# Editing a nanobody against YoeB

Target, the endoribonuclease YoeB from Cyanobacteriota: MPKGKKRKNKKQPPSSESNQPSSYSLAPVFHEQFKEDLRWWAANNQKIYDKVFDLIEDILDGDPFTGKGHPEPLKYMNYSGVWSRRIDQEHRIVYRVHNQKIHFLQGRYHY

Starting binder, a 113-residue nanobody: QVQLVESGGGLVQPGRSLRLSCAASGYTISREMMAWYRQAPGKQRELVASILIGGTTYYADSVKGRFTISRDNGKNTVYLQMNSLKPEDTAVYYCNVVFYDYWGQGTQVTVSS

In silico complex, binder last:
């Protein structure tokens, strides 16, 4: 089913954004597991595939710690800066903000 | 069969501009994250710019303000406008479908007096 042709990520008028601190420039790093998960969604559930991209854009275009999908820090292993965004009840995007990069680690399942 | 064909490279003097094109065939790129990478002799391939479905872009610090990535979904093509070229931009430039690892063969850009 074709997604609506609106690319309306930034229909925002708030001048308060013009007063914010310097913008972030964080390079994305897509790990192999994340790519496999995204390809799995492309083959098995186009609606979730589209949702995952919407979340990726939100993470990259804005503050990686706030926004869509109920951002939540994860106390996971010895790593700091690991967060999740909710895709649905069963699935999360797991990512890490580290050394001026955003590492997309996983896009399927909920541990 | 998926093909990505880069074009528009060449030899130019510092300060000049080039526009690279990446035409895709056998695969529709309109719903893909697309990227340009470059590899200079003796160096690792590096990300130059990327563009997501929704139009969000990323640029490496070394090219910000000089390079612009764009796409024309009607032509199934991605572009890299490269302005104010410097000798350190000399590299083979590759087009890439990020999540499927489809790569073009590359186009050479040489910036030299």
């Amino acid at each position: 089913m074709p997604k609506g042709k609106k690319r309306k990520n930034k229909k925002q008028p708030p001048s308060s954004e013009s007063n914010q601190p310097s913008s972030y420039s964080l390079a994305p790093v897509f790990h192999e597991q994340f790519k496999e998960d995204l390809r799995w969604w492309a083959a098995n559930n186009q609606k979730i595939y589209d949702k995952v991209f919407d979340l990726i854009e939100d993470i990259l275009d804005g503050d990686p710690f706030t926004g869509k999908g109920h951002p939540e820090p994860l106390k996971y292993m010895n790593y700091s800066g690991v967060w999740s965004r909710r895709i649905d009840q069963e699935h999360r995007i797991v990512y890490r903000v580290h050394n001026q990069k955003i590492h997309f680690l996983q896009g399927r399942y909920h541990y | 069969q998926v093909q990505l064909v880069e074009s528009g490279g060449g030899l130019v003097q510092p300060g000049r501009s080039l526009r690279l094109s990446c035409a895709a065939s056998g695969y529709t790129i309109s719903r893909e994250m697309m990227a340009w990478y470059r590899q200079a002799p003796g160096k690792q391939r590096e990300l130059v710019a990327s563009i997501l479905i929704g139009g969000t872009t990323y640029y490496a610090d070394s090219v910000k303000g000089r390079f612009t990535i764009s796409r024309d979904n009607g032509k199934n093509t991605v572009y890299l406008q490269m302005n104010s070229l410097k000798p350190e931009d000399t590299a083979v430039y590759y087009c890439n479908v990020v999540f499927y690892d489809y790569w073009g063969q590359g186009t050479q850009v040489t910036v030299s007096s």

The site on the target has a hydrophobic patch, including Pro28, Phe30, Leu38, Phe53, Ile56 and Leu60. Around it lie the target's basic Lys35 and Arg39 and its acidic Asp50, Asp54, Glu57 and Asp61. The nanobody meets this surface with all three binding loops: CDR1 around position 31, CDR2 around 52 to 58, and CDR3 around 98 to 101. Numbering runs sequentially along each chain and follows no antibody scheme.

Every structure here is predicted, and every effect comes from comparing modelled interfaces, with nothing measured. All edits are to the binder, and each mutant is made from and compared with the incumbent, the best design so far.

## 1. L52F, T56L, F99M and Y100R

In what direction, if any, do these edits move predicted binding?

Result: Upward, and the mutant becomes the incumbent.

In CDR2, Leu52 packs against target Ile56, Glu57 and Leu60. The larger Phe52 keeps these and reaches target Phe30 and Phe53. Thr56 touches only target Asp61, whereas Leu56 also covers target Glu57 and Leu60.

In CDR3, Met99 trades target Phe34 for Lys35, keeping the other contacts of Phe99, including a backbone hydrogen bond to target Arg39. Arg100 rests on that same arginine, as Tyr100 does, and the unedited Met33 gains target Phe53. Fuller coverage of the hydrophobic patch plausibly helps, but no single edit can take the credit.

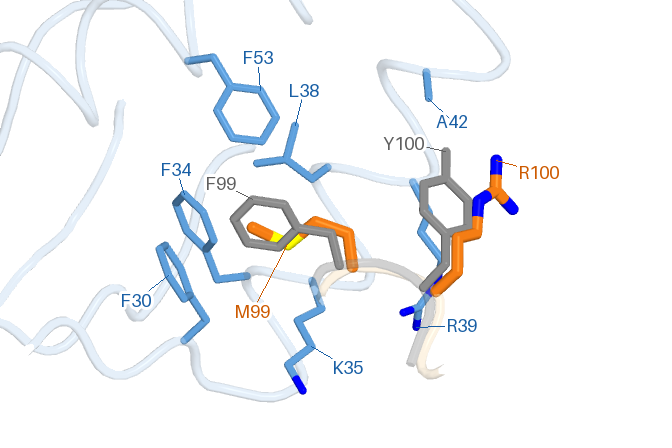
F99M and Y100R near target Phe30, Leu38, Arg39 and Phe53, with old side chains gray, new ones orange and target residues blue. These views use one predicted model apiece and draw its polar contacts as dashes; the text follows the consensus of the predictions, so the two can differ.

## 2. R100V

Would ordering R100V give you a better binder, going by the prediction?

Result: No, a much worse one. The incumbent stays.

The binder's Arg100 lies against target Arg39, but with valine the model finds no reliable placement for the nanobody. Valine branches close to the backbone and may suit this part of CDR3 poorly, though there are no contacts to confirm that.

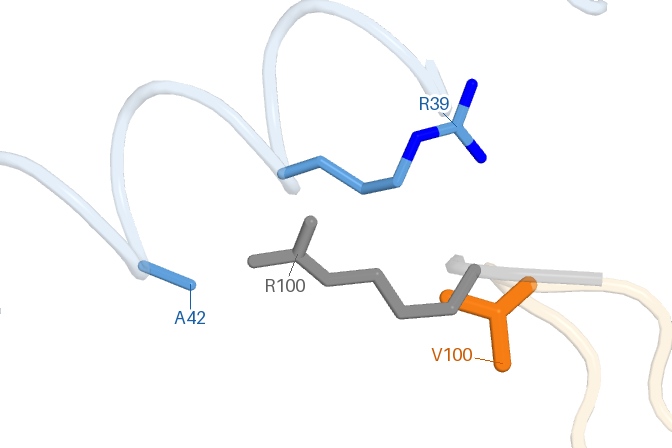
R100V beside target Arg39 and Ala42.

## 3. E32V, F52Y, G54P and L56S

Is predicted binding gained or reduced with these edits?

Result: Sharply reduced, so none is kept.

The mutant has no dependable pose, leaving only the old contacts as clues. Tyr52 brings a hydroxyl to a position facing target Phe30, Phe53 and Ile56. Ser56 is probably too short to cover target Leu60. Proline lacks the amide hydrogen that Gly54 may use in its backbone bond to target Glu57. The binder's Glu32 only grazes target Tyr49. Any of the edits could contribute.

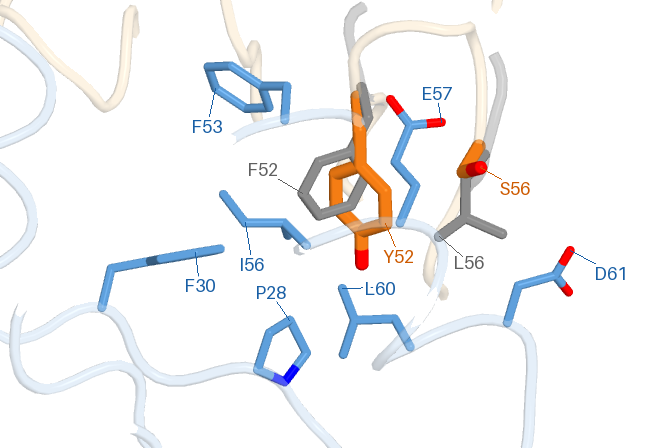
F52Y and L56S laid onto the incumbent's pose, near target Phe30, Phe53, Glu57 and Leu60.

## 4. R31K, Y58H, Y59F and D101N

Is this mutant predicted to be a poorer binder than the incumbent?

Result: Yes, far poorer, and it is set aside.

The binder's Arg31 forms a salt bridge with target Asp50, a hydrogen bond to target Gln46 and a backbone bond to target Tyr49. Lysine keeps the charge but offers fewer hydrogen-bond donors. Asn101 removes the charge that pairs Asp101 with target Lys35, although it also removes a possible repulsion from target Glu32. The binder's Tyr58 rests on target Ala27 and Pro28, while its Tyr59 makes no lasting contact. With the mutant's placement uncertain, weakened polar anchors are only a possible explanation.

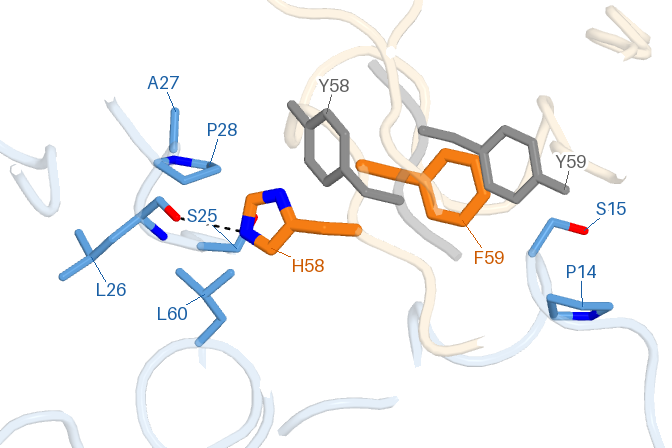
Y58H and Y59F with target Leu26, Ala27, Pro28 and Leu60.

## 5. I53V

Briefly: I53V and predicted binding?

Result: It improves, and Val53 is carried forward.

Both isoleucine and valine at this CDR2 position pack against target Phe53, so the contacts do not explain the gain. Valine is one carbon smaller and may let the loop sit more comfortably against the target helix.

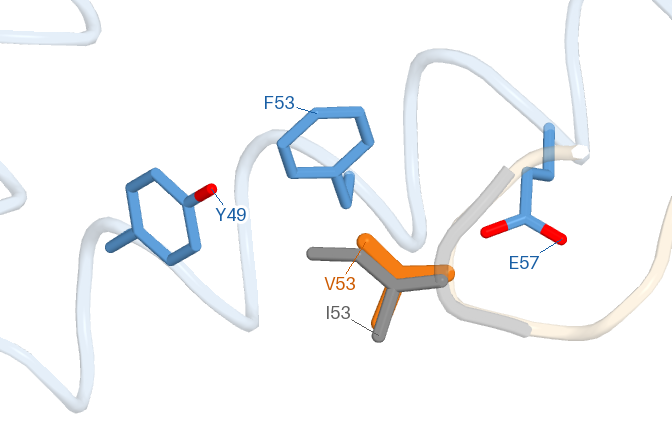
I53V beside target Tyr49, Phe53 and Glu57.

## 6. M33I

What is the net effect on modelled binding when the incumbent takes M33I?

Result: Essentially none, so Met33 stays.

Either side chain at this CDR1 position touches target Phe30 and Phe53, but the pose shifts. The binder's Glu32 gains a hydrogen bond to target Tyr49, its Val98 reaches target Phe30, and its Met99 reaches target Phe34. Meanwhile its Phe52 loses target Phe53. These changes appear to cancel.

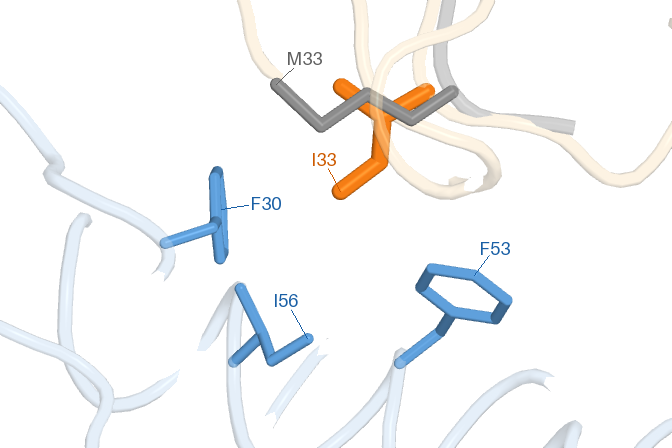
M33I against target Phe30, Phe53 and Ile56.

## 7. Y58L

Which way, if at all, is Y58L expected to move binding?

Result: Upward. This mutant is the new incumbent.

Tyr58, at the end of CDR2, covers target Ala27 and Pro28, whereas Leu58 touches only the proline. The nanobody shifts, and its Gly55 and Leu56 both gain backbone hydrogen bonds to target Glu57. The smaller side chain seems to let the loop settle around that carboxylate, so giving up a contact can pay off elsewhere.

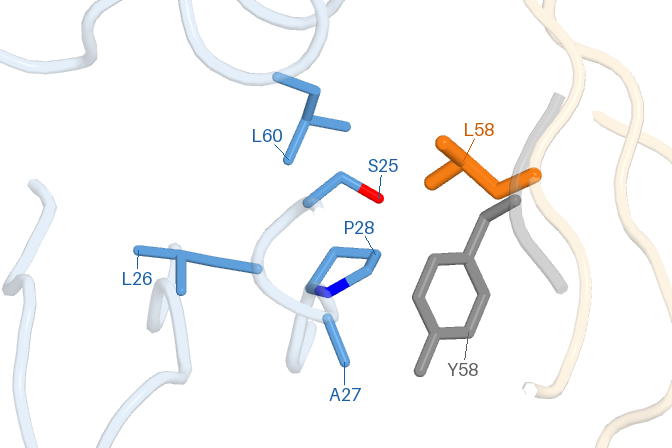
Y58L near target Ala27, Pro28 and Leu60.

## 8. R100G

On the model's evidence, would ordering R100G get you a better binder?

Result: No, a far worse binder. Arg100 stays.

The binder's Arg100 packs on target Arg39, which Gly100 hardly reaches. That small loss need not be the cause of so large a drop. Glycine also frees the backbone and may loosen CDR3.

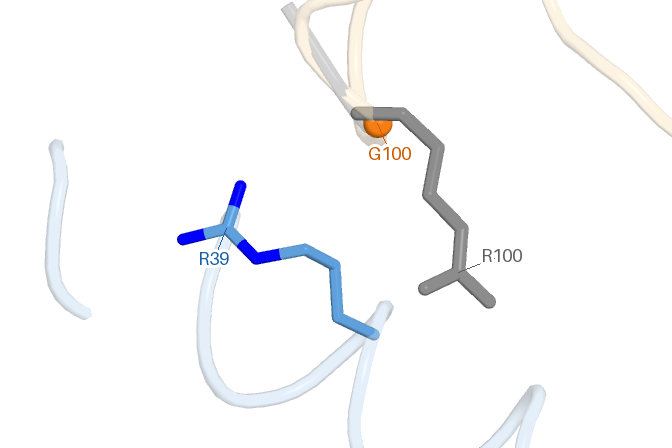
R100G beside target Arg39, with the old binder laid onto the new pose.

## 9. F52I and R100E

Does this pair gain or reduce computed binding?

Result: It reduces it greatly, and both edits are dropped.

No convincing complex emerges. Ile52 may be unable to span the patch from target Phe30 to Leu60 as Phe52 does. Glu100 might seem a natural partner for target Arg39, yet the pair fails despite it. The effects of the two edits cannot be separated.

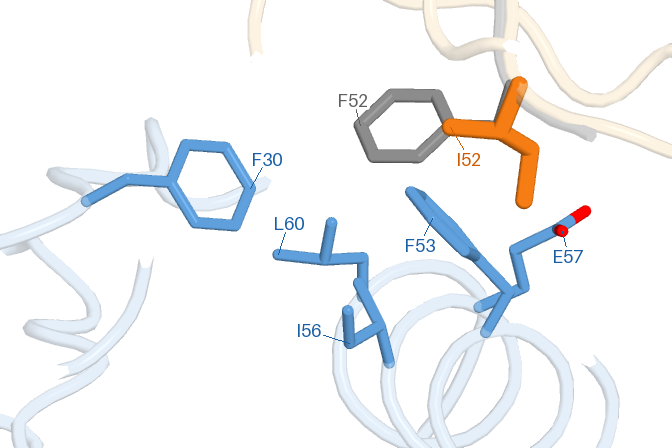
F52I laid onto the incumbent's pose, near target Phe30, Phe53, Ile56 and Leu60.

## 10. M99I

Does the model make the M99I mutant a poorer binder than the incumbent?

Result: No, an equivalent one. Met99 is retained.

Ile99 gives up methionine's contacts with target Phe30 and Phe53. It still packs on target Lys35 and Leu38 and keeps the backbone hydrogen bond to target Arg39. Reaching the aromatic rings from this position therefore looks dispensable.

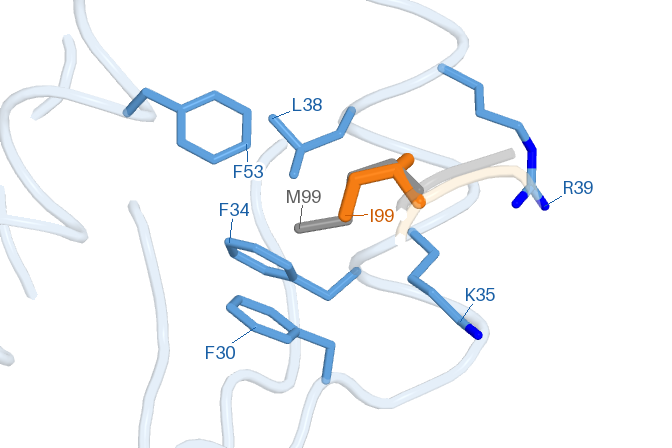
M99I among target Phe30, Lys35, Leu38, Arg39 and Phe53.

## 11. V53T, L56T, L58Y and R100K

In brief, what do these edits do to predicted binding?

Result: They impair it severely. The incumbent stands.

Thr53 only brushes target Phe53 and Glu57, where Val53 packs on the ring. Thr56 adds a hydrogen bond to target Glu57 but loses target Leu60 and Asp61. Tyr58 regains target Ala27 while reversing an earlier improvement. Lys100 still rests on target Arg39, and the binder's Met99 picks up target Phe34. The likeliest reading is that the new contacts cannot repay lost hydrophobic packing in CDR2.

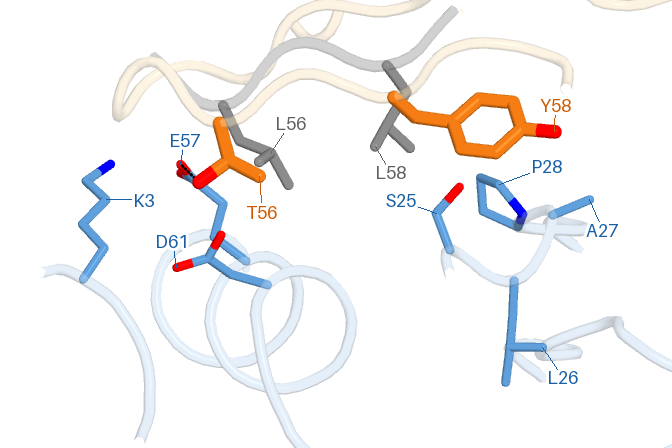
L56T and L58Y near target Ala27, Pro28, Glu57 and Asp61.

## 12. G54H and M99V

What is the predicted net effect of giving the incumbent these edits?

Result: A net gain, and both go forward.

Gly54 offers only a backbone bond to target Glu57. His54 keeps it, packs along target Asp50, Phe53, Asp54 and Glu57, and hydrogen-bonds to the backbone of target Asp50. A polar ring suits this acidic stretch of helix. The neighbouring Val53 gains contact with target Tyr49 and its own backbone bond to target Glu57.

Val99 lets go of target Phe30, Lys35 and Phe53, packing on target Leu38 and Arg39 with its backbone bond intact. The contacts point toward histidine as the source of the gain, but neither edit is tested alone.

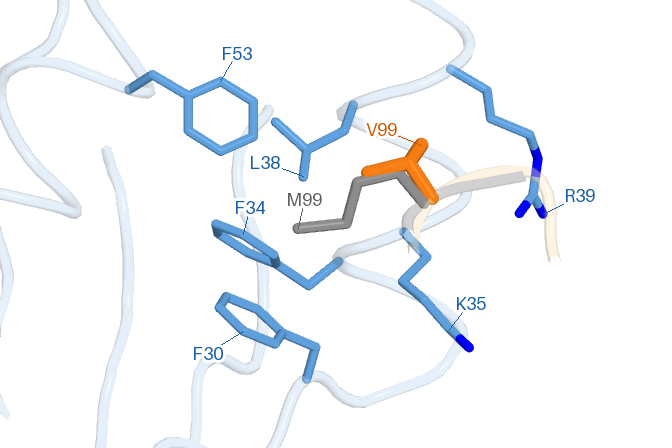
M99V near target Phe30, Lys35, Leu38, Arg39 and Phe53.

## 13. F52L, L56G, V99F and R100E

Where, if anywhere, do these edits take modelled binding?

Result: Steeply downward, and they are discarded.

The model cannot settle on a pose. Leu52 and Gly56 shrink the two side chains that cover target Leu60, which probably weakens CDR2 packing. Phe99 restores a bulky starting residue, and Glu100 reverses the charge facing target Arg39. How much each matters is unresolved.

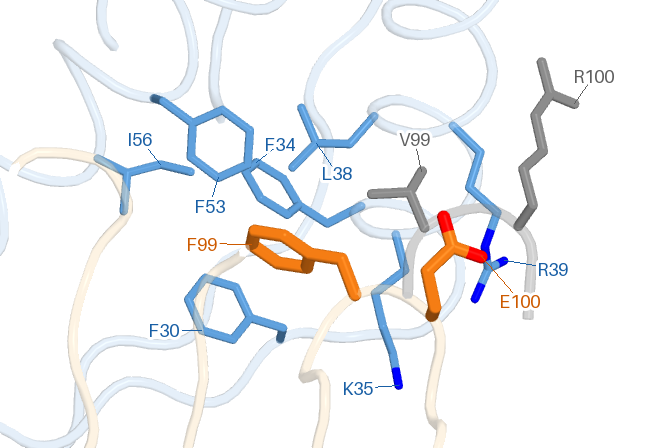
V99F and R100E near target Phe30, Leu38, Arg39 and Phe53.

## 14. F52L, H54G, L56T and L58Y

Would ordering this mutant give you a better predicted binder than you have now?

Result: No, a much weaker one. The incumbent is kept.

Each edit restores a starting CDR2 residue. Leu52 loses target Phe30 and Leu60, and Gly54 retains only its backbone bond to target Glu57. Thr56 exchanges target Leu60 and Asp61 for a hydrogen bond to target Glu57. Tyr58 adds target Ala27, but the binder's Val53 loses target Tyr49. The loop's broad packing appears to matter collectively.

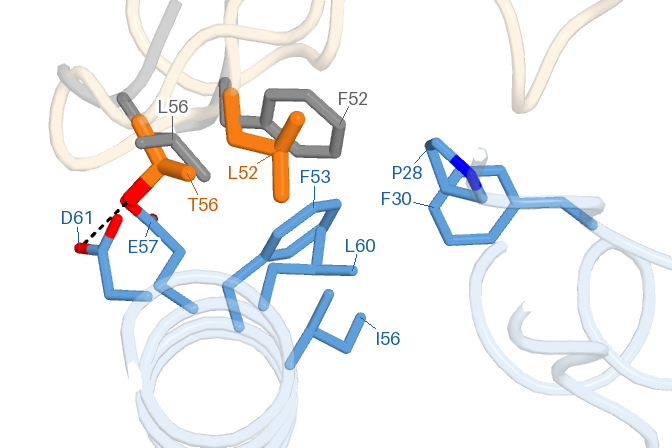
F52L and L56T near target Phe30, Phe53, Glu57, Leu60 and Asp61.

## 15. V53W

Is expected binding gained or reduced with V53W?

Result: Heavily reduced, so Val53 stays.

The binder's Val53 fits against target Tyr49 and Phe53, while the tryptophan mutant has no trustworthy pose. Together with the preference for valine over isoleucine, this suggests a tight space that a large ring overfills.

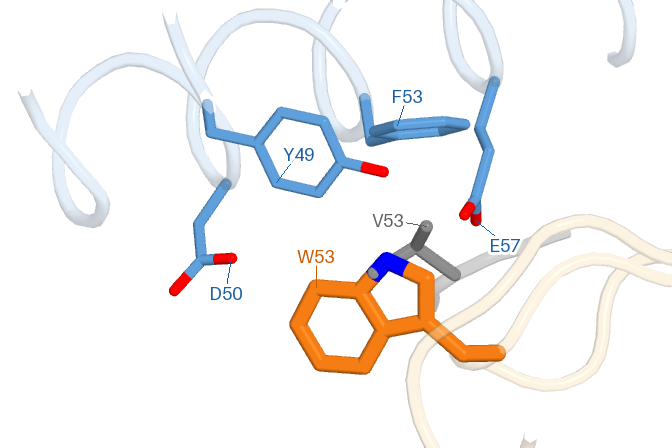
V53W beside target Tyr49, Asp50, Phe53 and Glu57.

## 16. E32M

Is the E32M mutant computed to bind more poorly than the incumbent?

Result: Yes, much more poorly. The binder keeps Glu32.

Both side chains at this CDR1 position merely skim target Tyr49, so the contacts leave the loss unexplained. The glutamate may support the loop's own shape.

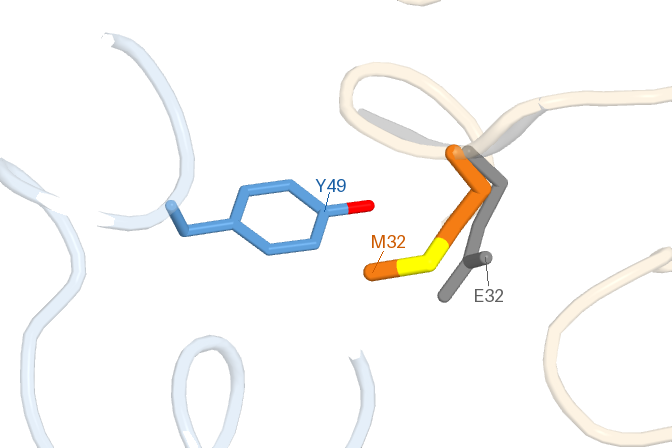
E32M beside target Tyr49.

## 17. R100S

Briefly: R100S and predicted binding?

Result: No appreciable effect, and the incumbent keeps Arg100.

Ser100 makes only glancing contact with target Arg39, yet the mutant holds its own. Neither arginine's charge nor its packing seems essential here. The losses with valine and glycine may instead reflect loop shape, although those edits were made in earlier incumbents.

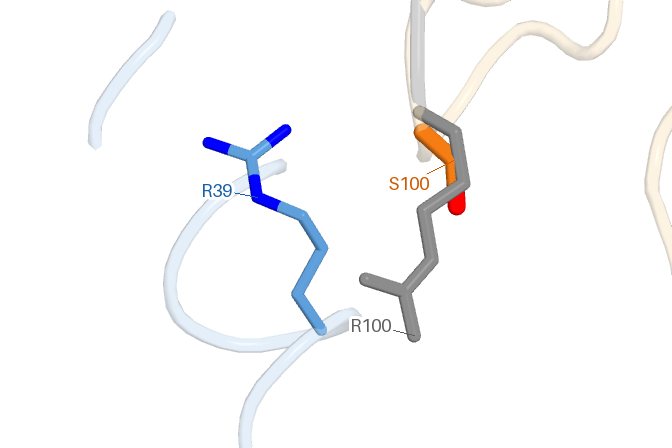
R100S beside target Arg39.

## The best design

The best design overall is mutant 12, which carries L52F, I53V, G54H, T56L, Y58L, F99V and Y100R. Its interface is confidently modelled, and it is predicted to bind far better than the starting nanobody.

Final sequence: QVQLVESGGGLVQPGRSLRLSCAASGYTISREMMAWYRQAPGKQRELVASIFVHGLTLYADSVKGRFTISRDNGKNTVYLQMNSLKPEDTAVYYCNVVVRDYWGQGTQVTVSS

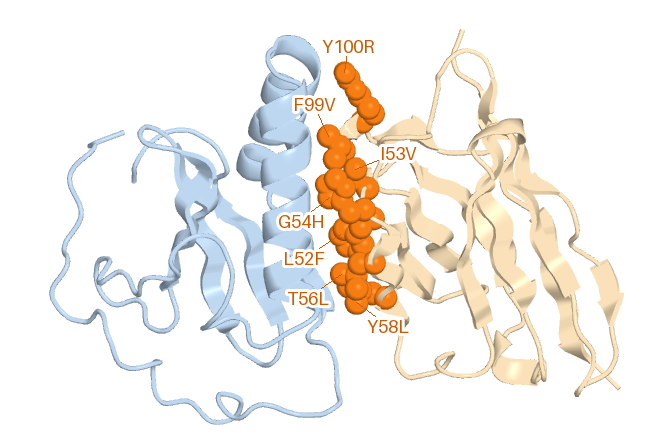
The final complex, with the target pale blue, the binder pale orange and side chains that differ from the start as orange spheres.

## What this target wants from a binder

The predictions favor a CDR2 that covers the hydrophobic patch while offering backbone hydrogen bonds to target Glu57 from binder positions 53 to 56. Single edits support a small hydrophobic valine at 53 and leucine over tyrosine at 58. Combined edits support an aromatic Phe52 reaching target Phe30 and Phe53, a polar His54 along the acidic helix, and a hydrophobic Leu56 over target Leu60.

In CDR1, the models favor keeping Arg31 paired with target Asp50, and Glu32 despite its slight contact. Position 33 accepts methionine or isoleucine. In CDR3, position 99 accepts several hydrophobic side chains, each touching target Leu38 and keeping the backbone bond to target Arg39. Position 100 takes arginine or serine.

The predictions argue against tryptophan at 53, methionine at 32, and valine or glycine at 100. Less directly, they also discourage shrinking the side chains at 52 and 56 or making them polar.